Mutating a minibinder against a fungal short chain oxidoreductase/dehydrogenase

The target is a short chain oxidoreductase/dehydrogenase from the Colletotrichum acutatum species complex.

Target sequence: MTQLVWLITGCSSGLGLELSREVLKRGHLVIASSRSPEKTAHLIEEIQQAGGHWIALDVTNDNVQQQVDSAARIHGRIDVLVNNAGYGITGGFEDLSLSDFQTLFDTNLLGTIRATQAVLPHMRAAHSGTIINISSTGGLRGLAAVSAYSSSKFAVEGLSESLAAEYADFGIRVILVEPGPFRTLFRDQPGFSPTAGRMSAFYGGTAAEGVLRYLEGGGGTQAGDPVRAARQMFDFVTGEGLAVEVREKEKEKEMGEGKGGRFLRLPLGKAAVVTARAKVEDLERNIEAVAHIANACDFDE

Starting binder: MSKERAEEIRNRVRKRMEEAKERGKDPVLGGLEKIQEMLRDEPDLTEEERELLRAIMDVLLAIDIAFEM

The two are predicted to dock like this:
């Protein structure tokens, strides 16, 4: 079993915090990071006392390369980058401003790009590495009232597919984590992801109204356990626990040749599996309905 | 499909969501599981009824996406 060095963004709460704790519990090395570490001094003390490090890293800042390079010097390498920093916003599409989209994309997509571009030279030099991009079930299906969030996570999905293909030759693995809802205390805290304010009246009687009205009832009932999610993410990286059988299947696909063939996607939670299956079924029905149109466009040659 | 039939279908999903909530479970997941059961186990549903179930599923999945945030 090999001890890995993990750099994780967005560790002040939720899955990033729980993954940092899991990494340390499993005897690996963590460099946790957050935008404003001074606001969570007690978490920093916890992580440091367990043998971890915590750095300031705002993925929207122009100093991301400098901060990642500094992180790489702490233990001389970065084996796993977890792009977990991100946020969401809900609202009817016409109630969201362009600025809402721009700031969301700057964190969720461009922040992921900045940290990944910063880490890749280190991983290429080592001929190894794992990049974990925290997407969403909203990155698999765009649905009413989540257009800004879903579009940003769809972009992360496309980026991750491309990076997985492009960096396989460098021995670098990409994992695309698609969490469903997890019960964190964060959803109900002041400063949780904003909504687009009040809903425009013309949304009355629509799916978007149904979504937004239900959310007024608050959270706290989500089936997902972030501690269990962190454990499964760790095991998926290391090929332990439930991931042993998955790794055996990957090795069978790689028979003789050894590159690629690793599964890209890790949905987390029952709702995430439902979402993924619904997407596959919907796409298949759509293709079946329109393929004759698409196929009528080629030259007869 | 009649308004009465559509409301019967919605009520079957809503009832499962309410039952889950009363047991301290995730009502949205309860609704999703009920829809999966109906689509799998009730071959006599019309295509219009199946489309209604898929529309309800989409609302529930959107709620989950929002709760993920």

All structures and effects described here come from computation, not from experiment.

Step 1. Q: Does mutating the binder's alanine 66 to valine and phenylalanine 67 to tyrosine improve predicted binding? A: No, it is neither better nor worse. In the binder's third helix, Val66 adds contact with target Thr90, and Tyr67 adds a hydrogen bond to the backbone of target Gly218. The starting design remains the running best.

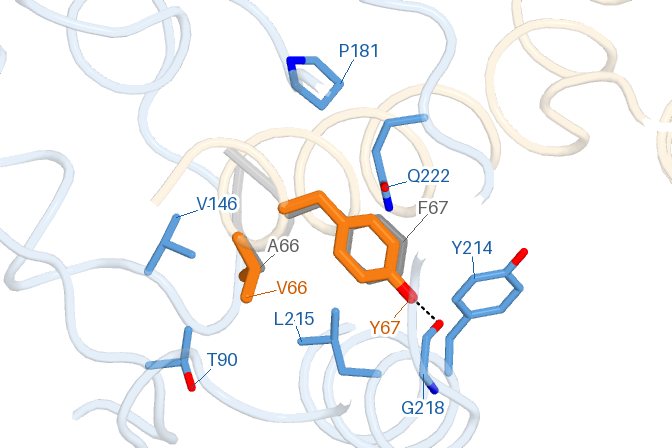
Alanine 66 to valine and phenylalanine 67 to tyrosine near target Thr90, Leu215 and Gly218, with old side chains gray, new ones orange and target residues blue. The close-ups each come from a single predicted structure, whose polar contacts are dashed; the text goes by what most predictions agree on, which may be fewer bonds.

Step 2. Q: After mutating aspartate 64 to tyrosine, does predicted binding go down? A: Yes, it goes down. The ring keeps aspartate's contact with target Pro181 and also reaches Ala271, but may be too bulky here. The mutation is dropped.

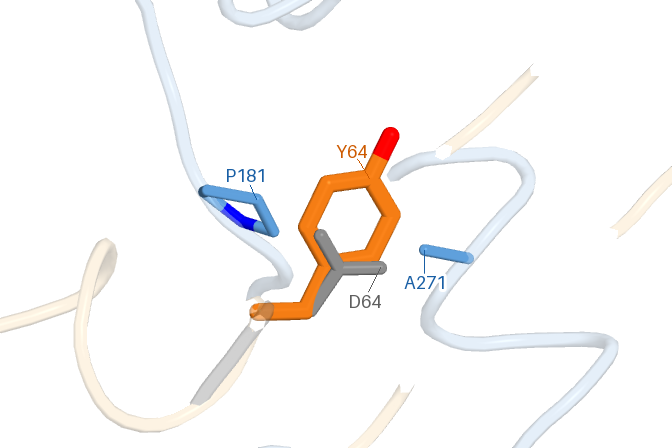
Aspartate 64 to tyrosine, beside target Pro181 and Ala271.

Step 3. Q: Does glutamate 68 to serine strengthen the binder's modelled hold? A: Yes, and this becomes the running best. Glu68 hydrogen-bonds to target Ser136, Thr137 and Tyr149, whereas serine keeps only the Ser136 bond and rests against Gly180. Burying a charge may cost more than the extra bonds repay.

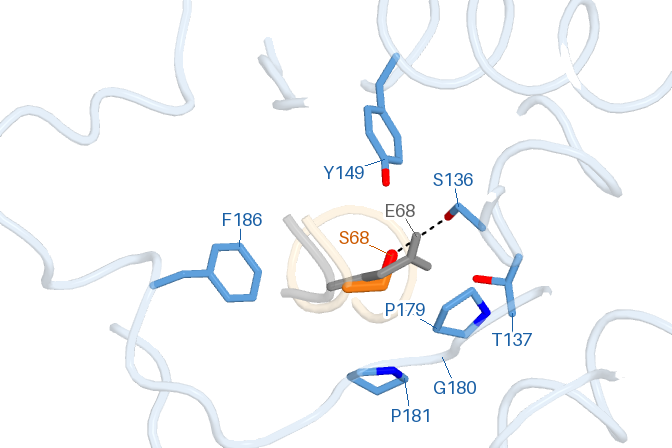
Glutamate 68 to serine, with target Ser136, Thr137, Tyr149 and Gly180.

Step 4. Q: Is valine 59 to phenylalanine, with phenylalanine 67 to glutamine, a predicted improvement? A: Yes, and both are carried forward. Val59 meets target Ala207, while Phe59 lies against Gly210 and Val211, a nonpolar surface suited to a ring. Gln67 only grazes target Tyr214, Leu215 and Gln222, where phenylalanine nestled. Neither mutation can be credited alone.

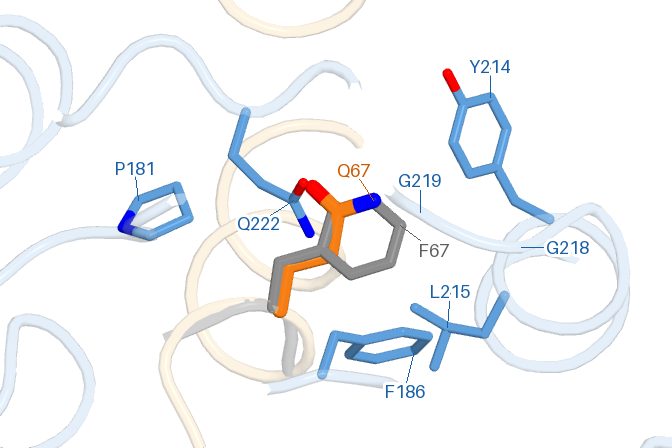
Phenylalanine 67 to glutamine, near target Pro181, Tyr214, Leu215 and Gln222.

Step 5. Q: Does predicted binding fall after mutating aspartate 64 to serine? A: No, it rises, giving a new running best. Serine only brushes target Pro181 and Ala271. Meanwhile, binder Gln67 settles against Pro181, and Ile65 trades target Leu143 for Arg141. Given tyrosine's result, position 64 seems to prefer a small, uncharged residue.

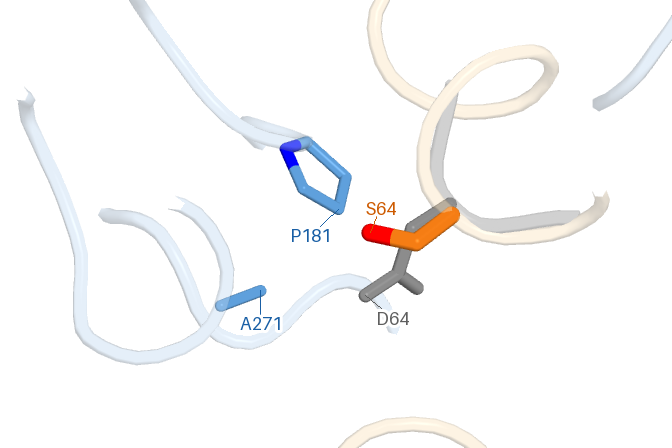
Aspartate 64 to serine, beside target Pro181 and Ala271.

Step 6. Q: Does phenylalanine 59 to tyrosine tighten the modelled grip? A: No, it stays roughly where it was. Either ring covers target Gly210 and Val211, and the hydroxyl finds no evident partner. Phe59 stays.

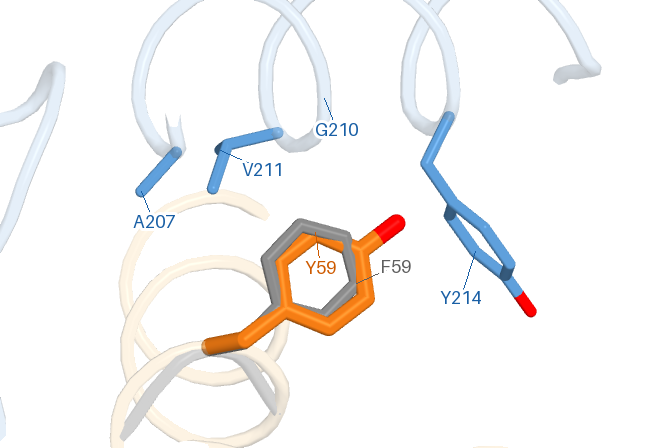
Phenylalanine 59 to tyrosine, against target Gly210 and Val211.

Step 7. Q: Does leucine 29 to tyrosine, with glutamine 67 to asparagine, improve predicted binding? A: No, it is a regression, and both are discarded. Tyr29, in the binder's second helix, still meets target Lys270 and Ala271, and Asn67 still meets Pro181. However, binder loop residue Asp26 loses its contact with target Gln222 and its hydrogen bond to the Ala223 backbone, which may explain the decline.

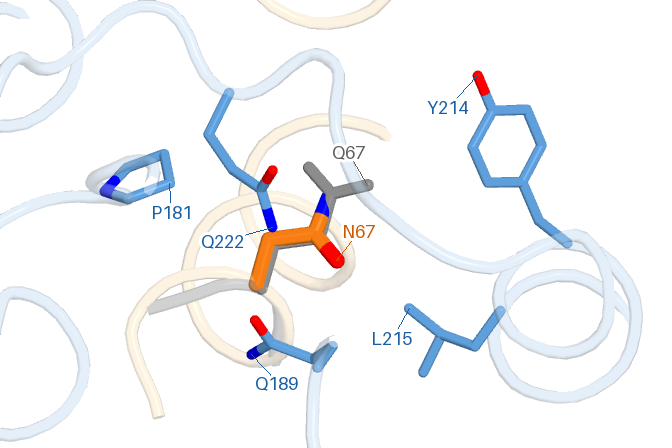
Glutamine 67 to asparagine, near target Pro181 and Gln222.

Step 8. Q: After mutating serine 68 to lysine and methionine 69 to valine, does predicted binding go down? A: Yes, sharply, so neither is kept. Lys68 loses the hydrogen bond to target Ser136 and brings a long, charged side chain into a site that suits serine. Val69, at the binder's tip, exchanges target Val146 for Phe192. Either mutation could be responsible.

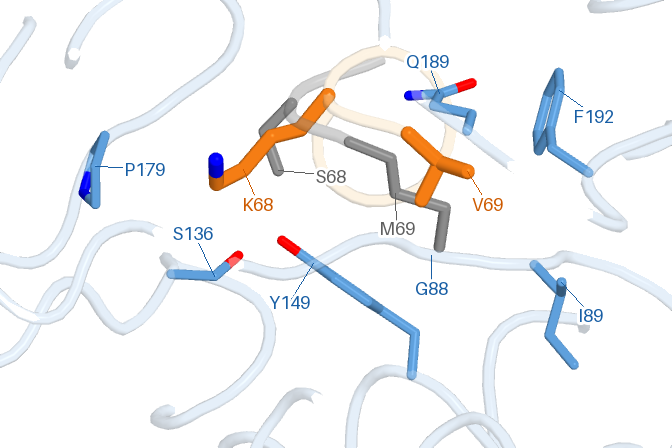
Serine 68 to lysine and methionine 69 to valine, with target Ser136, Tyr149 and Phe192.

Step 9. Q: Does lysine 25 to arginine strengthen the modelled hold? A: No, it is essentially unchanged. Both positive side chains only skim target Thr221 from a binder loop, so Lys25 remains.

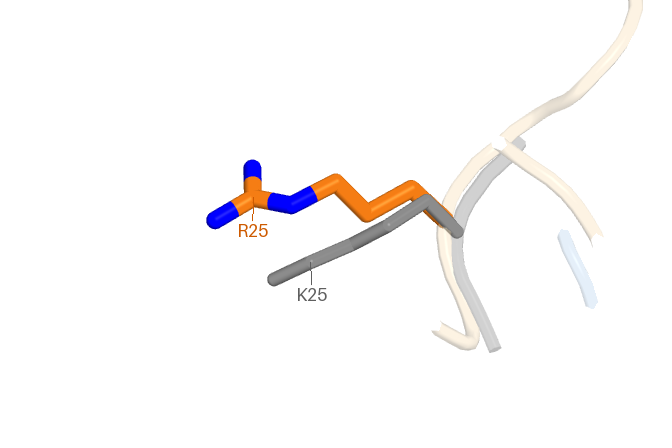
Lysine 25 to arginine, with no target residue close enough to be drawn.

Step 10. Q: Is methionine 69 to histidine a predicted improvement? A: No, it is a setback. Methionine fits against target Gly88, Ile89, Thr90, Val146 and Tyr149, while histidine keeps only Tyr149 and adds Phe192. A rigid, polar ring probably cannot follow this pocket as a flexible, nonpolar chain does. Met69 stays.

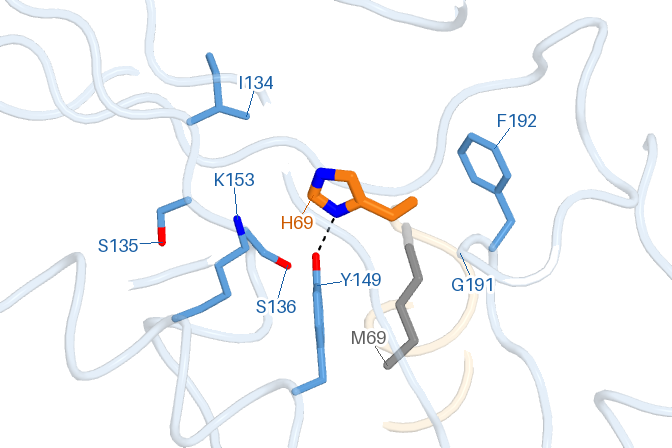
Methionine 69 to histidine, near target Tyr149 and Phe192.

Step 11. Q: Does predicted binding drop with leucine 32 to methionine and arginine 54 to glutamine? A: Yes, and the pair is set aside. Met32 adds target Ala271 to its Val274 contact. Gln54 removes a like-charge pairing with target Arg285, but also most of the contact with it. These changes do not clearly explain the loss.

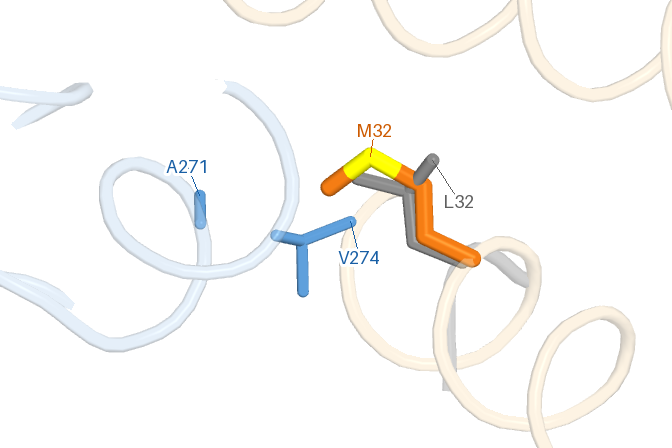
Leucine 32 to methionine, beside target Ala271 and Val274.

Step 12. Q: Does serine 68 to histidine strengthen the modelled hold? A: No, it weakens, so serine stays. Histidine replaces the hydrogen bond to target Ser136 with bonds to Tyr149 and the Gly180 backbone, while binder Ile65 loses contact with target Arg141. As with glutamate, extra bonds apparently do not compensate for a larger side chain.

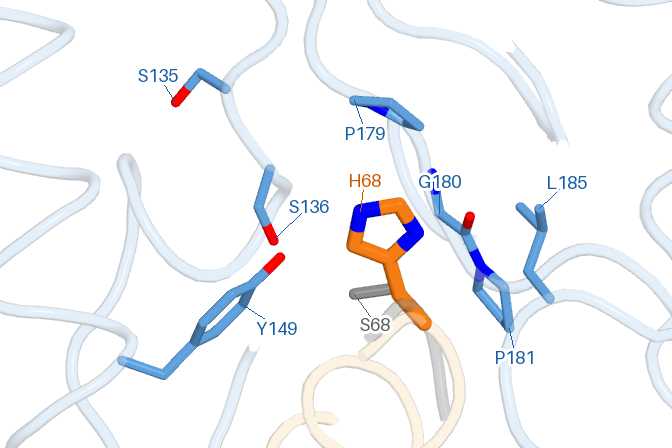
Serine 68 to histidine, with target Ser136, Tyr149 and Gly180.

Step 13. Q: Does alanine 62 to aspartate improve predicted binding? A: No, it is a large regression and is discarded. Alanine sits against target Leu143 and Val211. Aspartate gains a salt bridge to Arg141 but leaves Val211, and binder Val28 loses target Tyr214. This nonpolar spot probably accommodates neither the charge nor the added size.

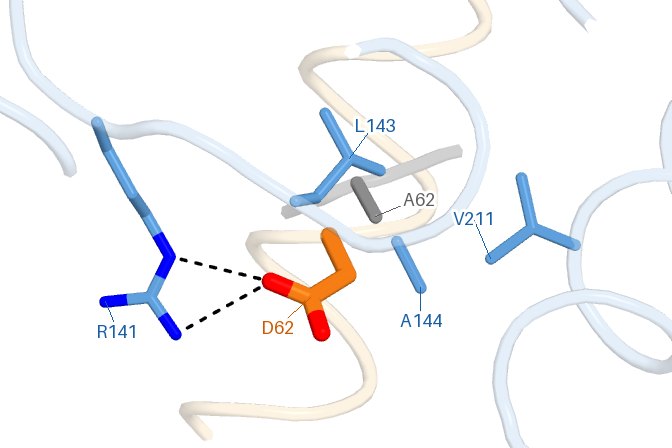
Alanine 62 to aspartate, among target Arg141, Leu143 and Val211.

Step 14. Q: After mutating aspartate 58 to methionine, does predicted binding go down? A: Yes, it does. Methionine touches target Arg141 and Leu143 but cannot form aspartate's salt bridge with Arg141, the likely reason for the loss. Asp58 is retained.

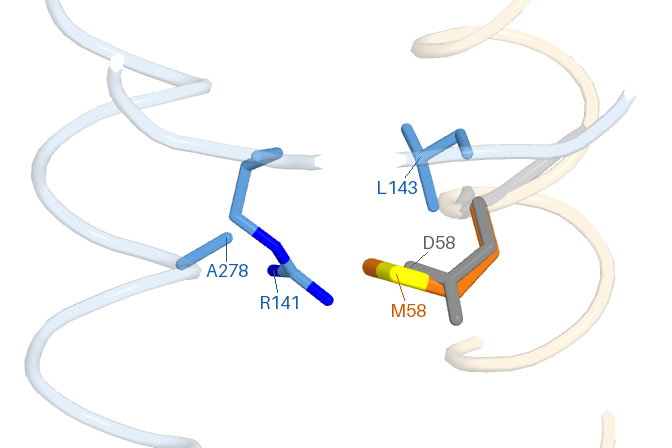
Aspartate 58 to methionine, beside target Arg141 and Leu143.

Step 15. Q: Does isoleucine 65 to leucine tighten the modelled grip? A: No, it loosens, and Ile65 stays. Leucine keeps target Gly138, Val146 and Tyr149 but loses Thr137 and Arg141. Binder Ser68 also loses its hydrogen bond to target Ser136, suggesting that isoleucine's branching helps seat the end of the helix.

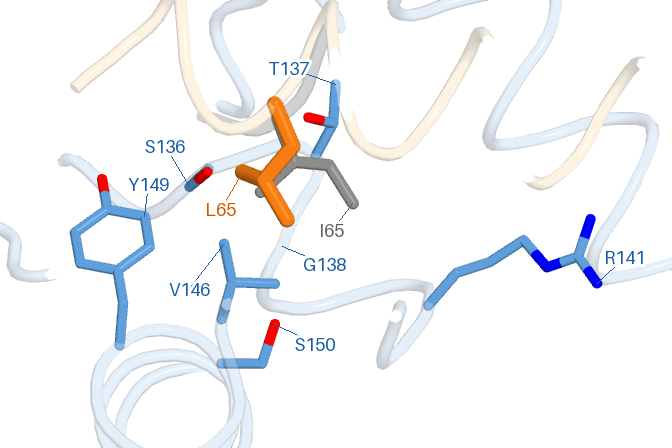
Isoleucine 65 to leucine, among target Thr137, Arg141, Val146 and Tyr149.

Step 16. Q: Is leucine 45 to methionine, with alanine 62 to threonine, a predicted improvement? A: No, it is much worse, and neither is kept. Loop position 45 makes no lasting target contact either way, and Thr62 meets target Leu143 and Val211 as alanine does. Crowding at 62 would agree with the aspartate result, but the contacts do not show it, and the mutations come together.

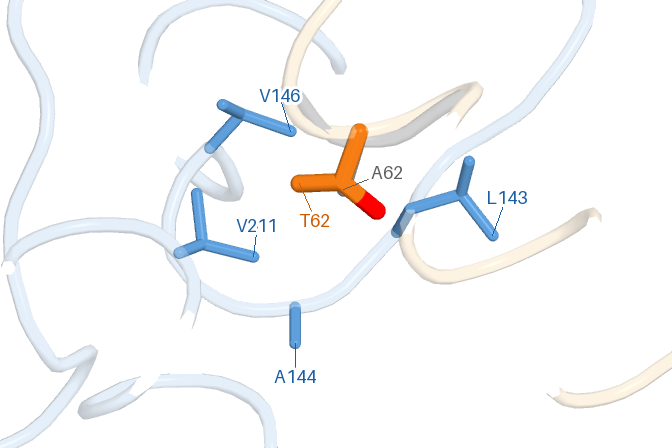
Alanine 62 to threonine, against target Leu143 and Val211.

Step 17. Q: Does predicted binding fall with aspartate 58 to glutamate and leucine 61 to tyrosine? A: Yes, steeply, so both are dropped. Glu58 keeps the salt bridge to target Arg141 but leaves Leu143 and approaches the negative Asp282. Leu61 meets only target Thr275, while Tyr61 also reaches Arg141, Leu143, Val274 and Ala278. Repulsion, crowding or both may be responsible.

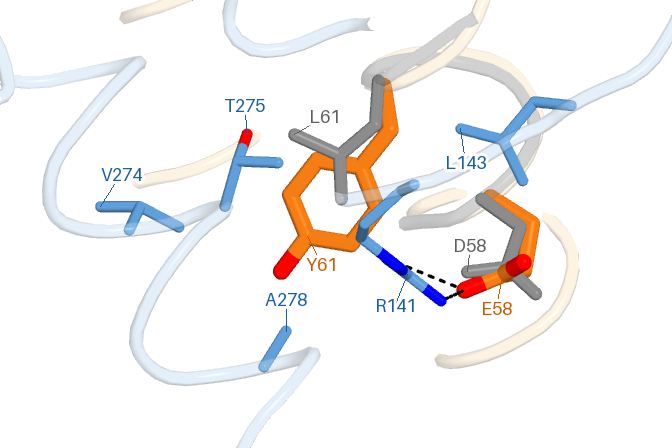
Aspartate 58 to glutamate and leucine 61 to tyrosine, near target Arg141, Leu143 and Thr275.

The overall best is the design from step 5, carrying Phe59, Ser64, Gln67 and Ser68. It is predicted to bind far better than the start, with a confidently modelled interface.

Final binder: MSKERAEEIRNRVRKRMEEAKERGKDPVLGGLEKIQEMLRDEPDLTEEERELLRAIMDFLLAISIAQSM

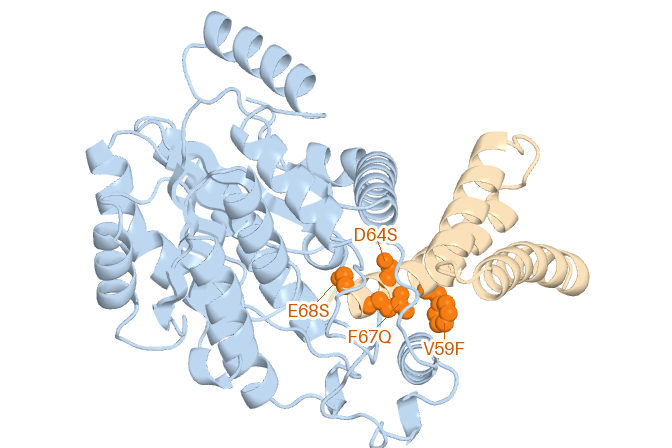
The whole final complex, with the target pale blue, the binder pale orange and side chains that differ from the start as orange spheres.

The predictions favor an interface carried by the binder's third helix and tip. They favor aspartate at 58 to pair with target Arg141, alanine at 62 against Leu143 and Val211, isoleucine at 65 against Thr137, Val146 and Tyr149, and flexible methionine at 69 beside Ile89 and Thr90. Small, neutral serine suits both 64 and 68, the latter bonding to target Ser136. An aromatic ring at 59 with glutamine at 67 is favored as a pair, and binder Asp26's bond to the target Ala223 backbone appears worth preserving.

The predictions argue against bulk or charge at 62, 64 and 68, against losing the salt bridge at 58, and against reshaping 65 or 69. On this target, a close fit seems to matter more than additional hydrogen bonds or contacts.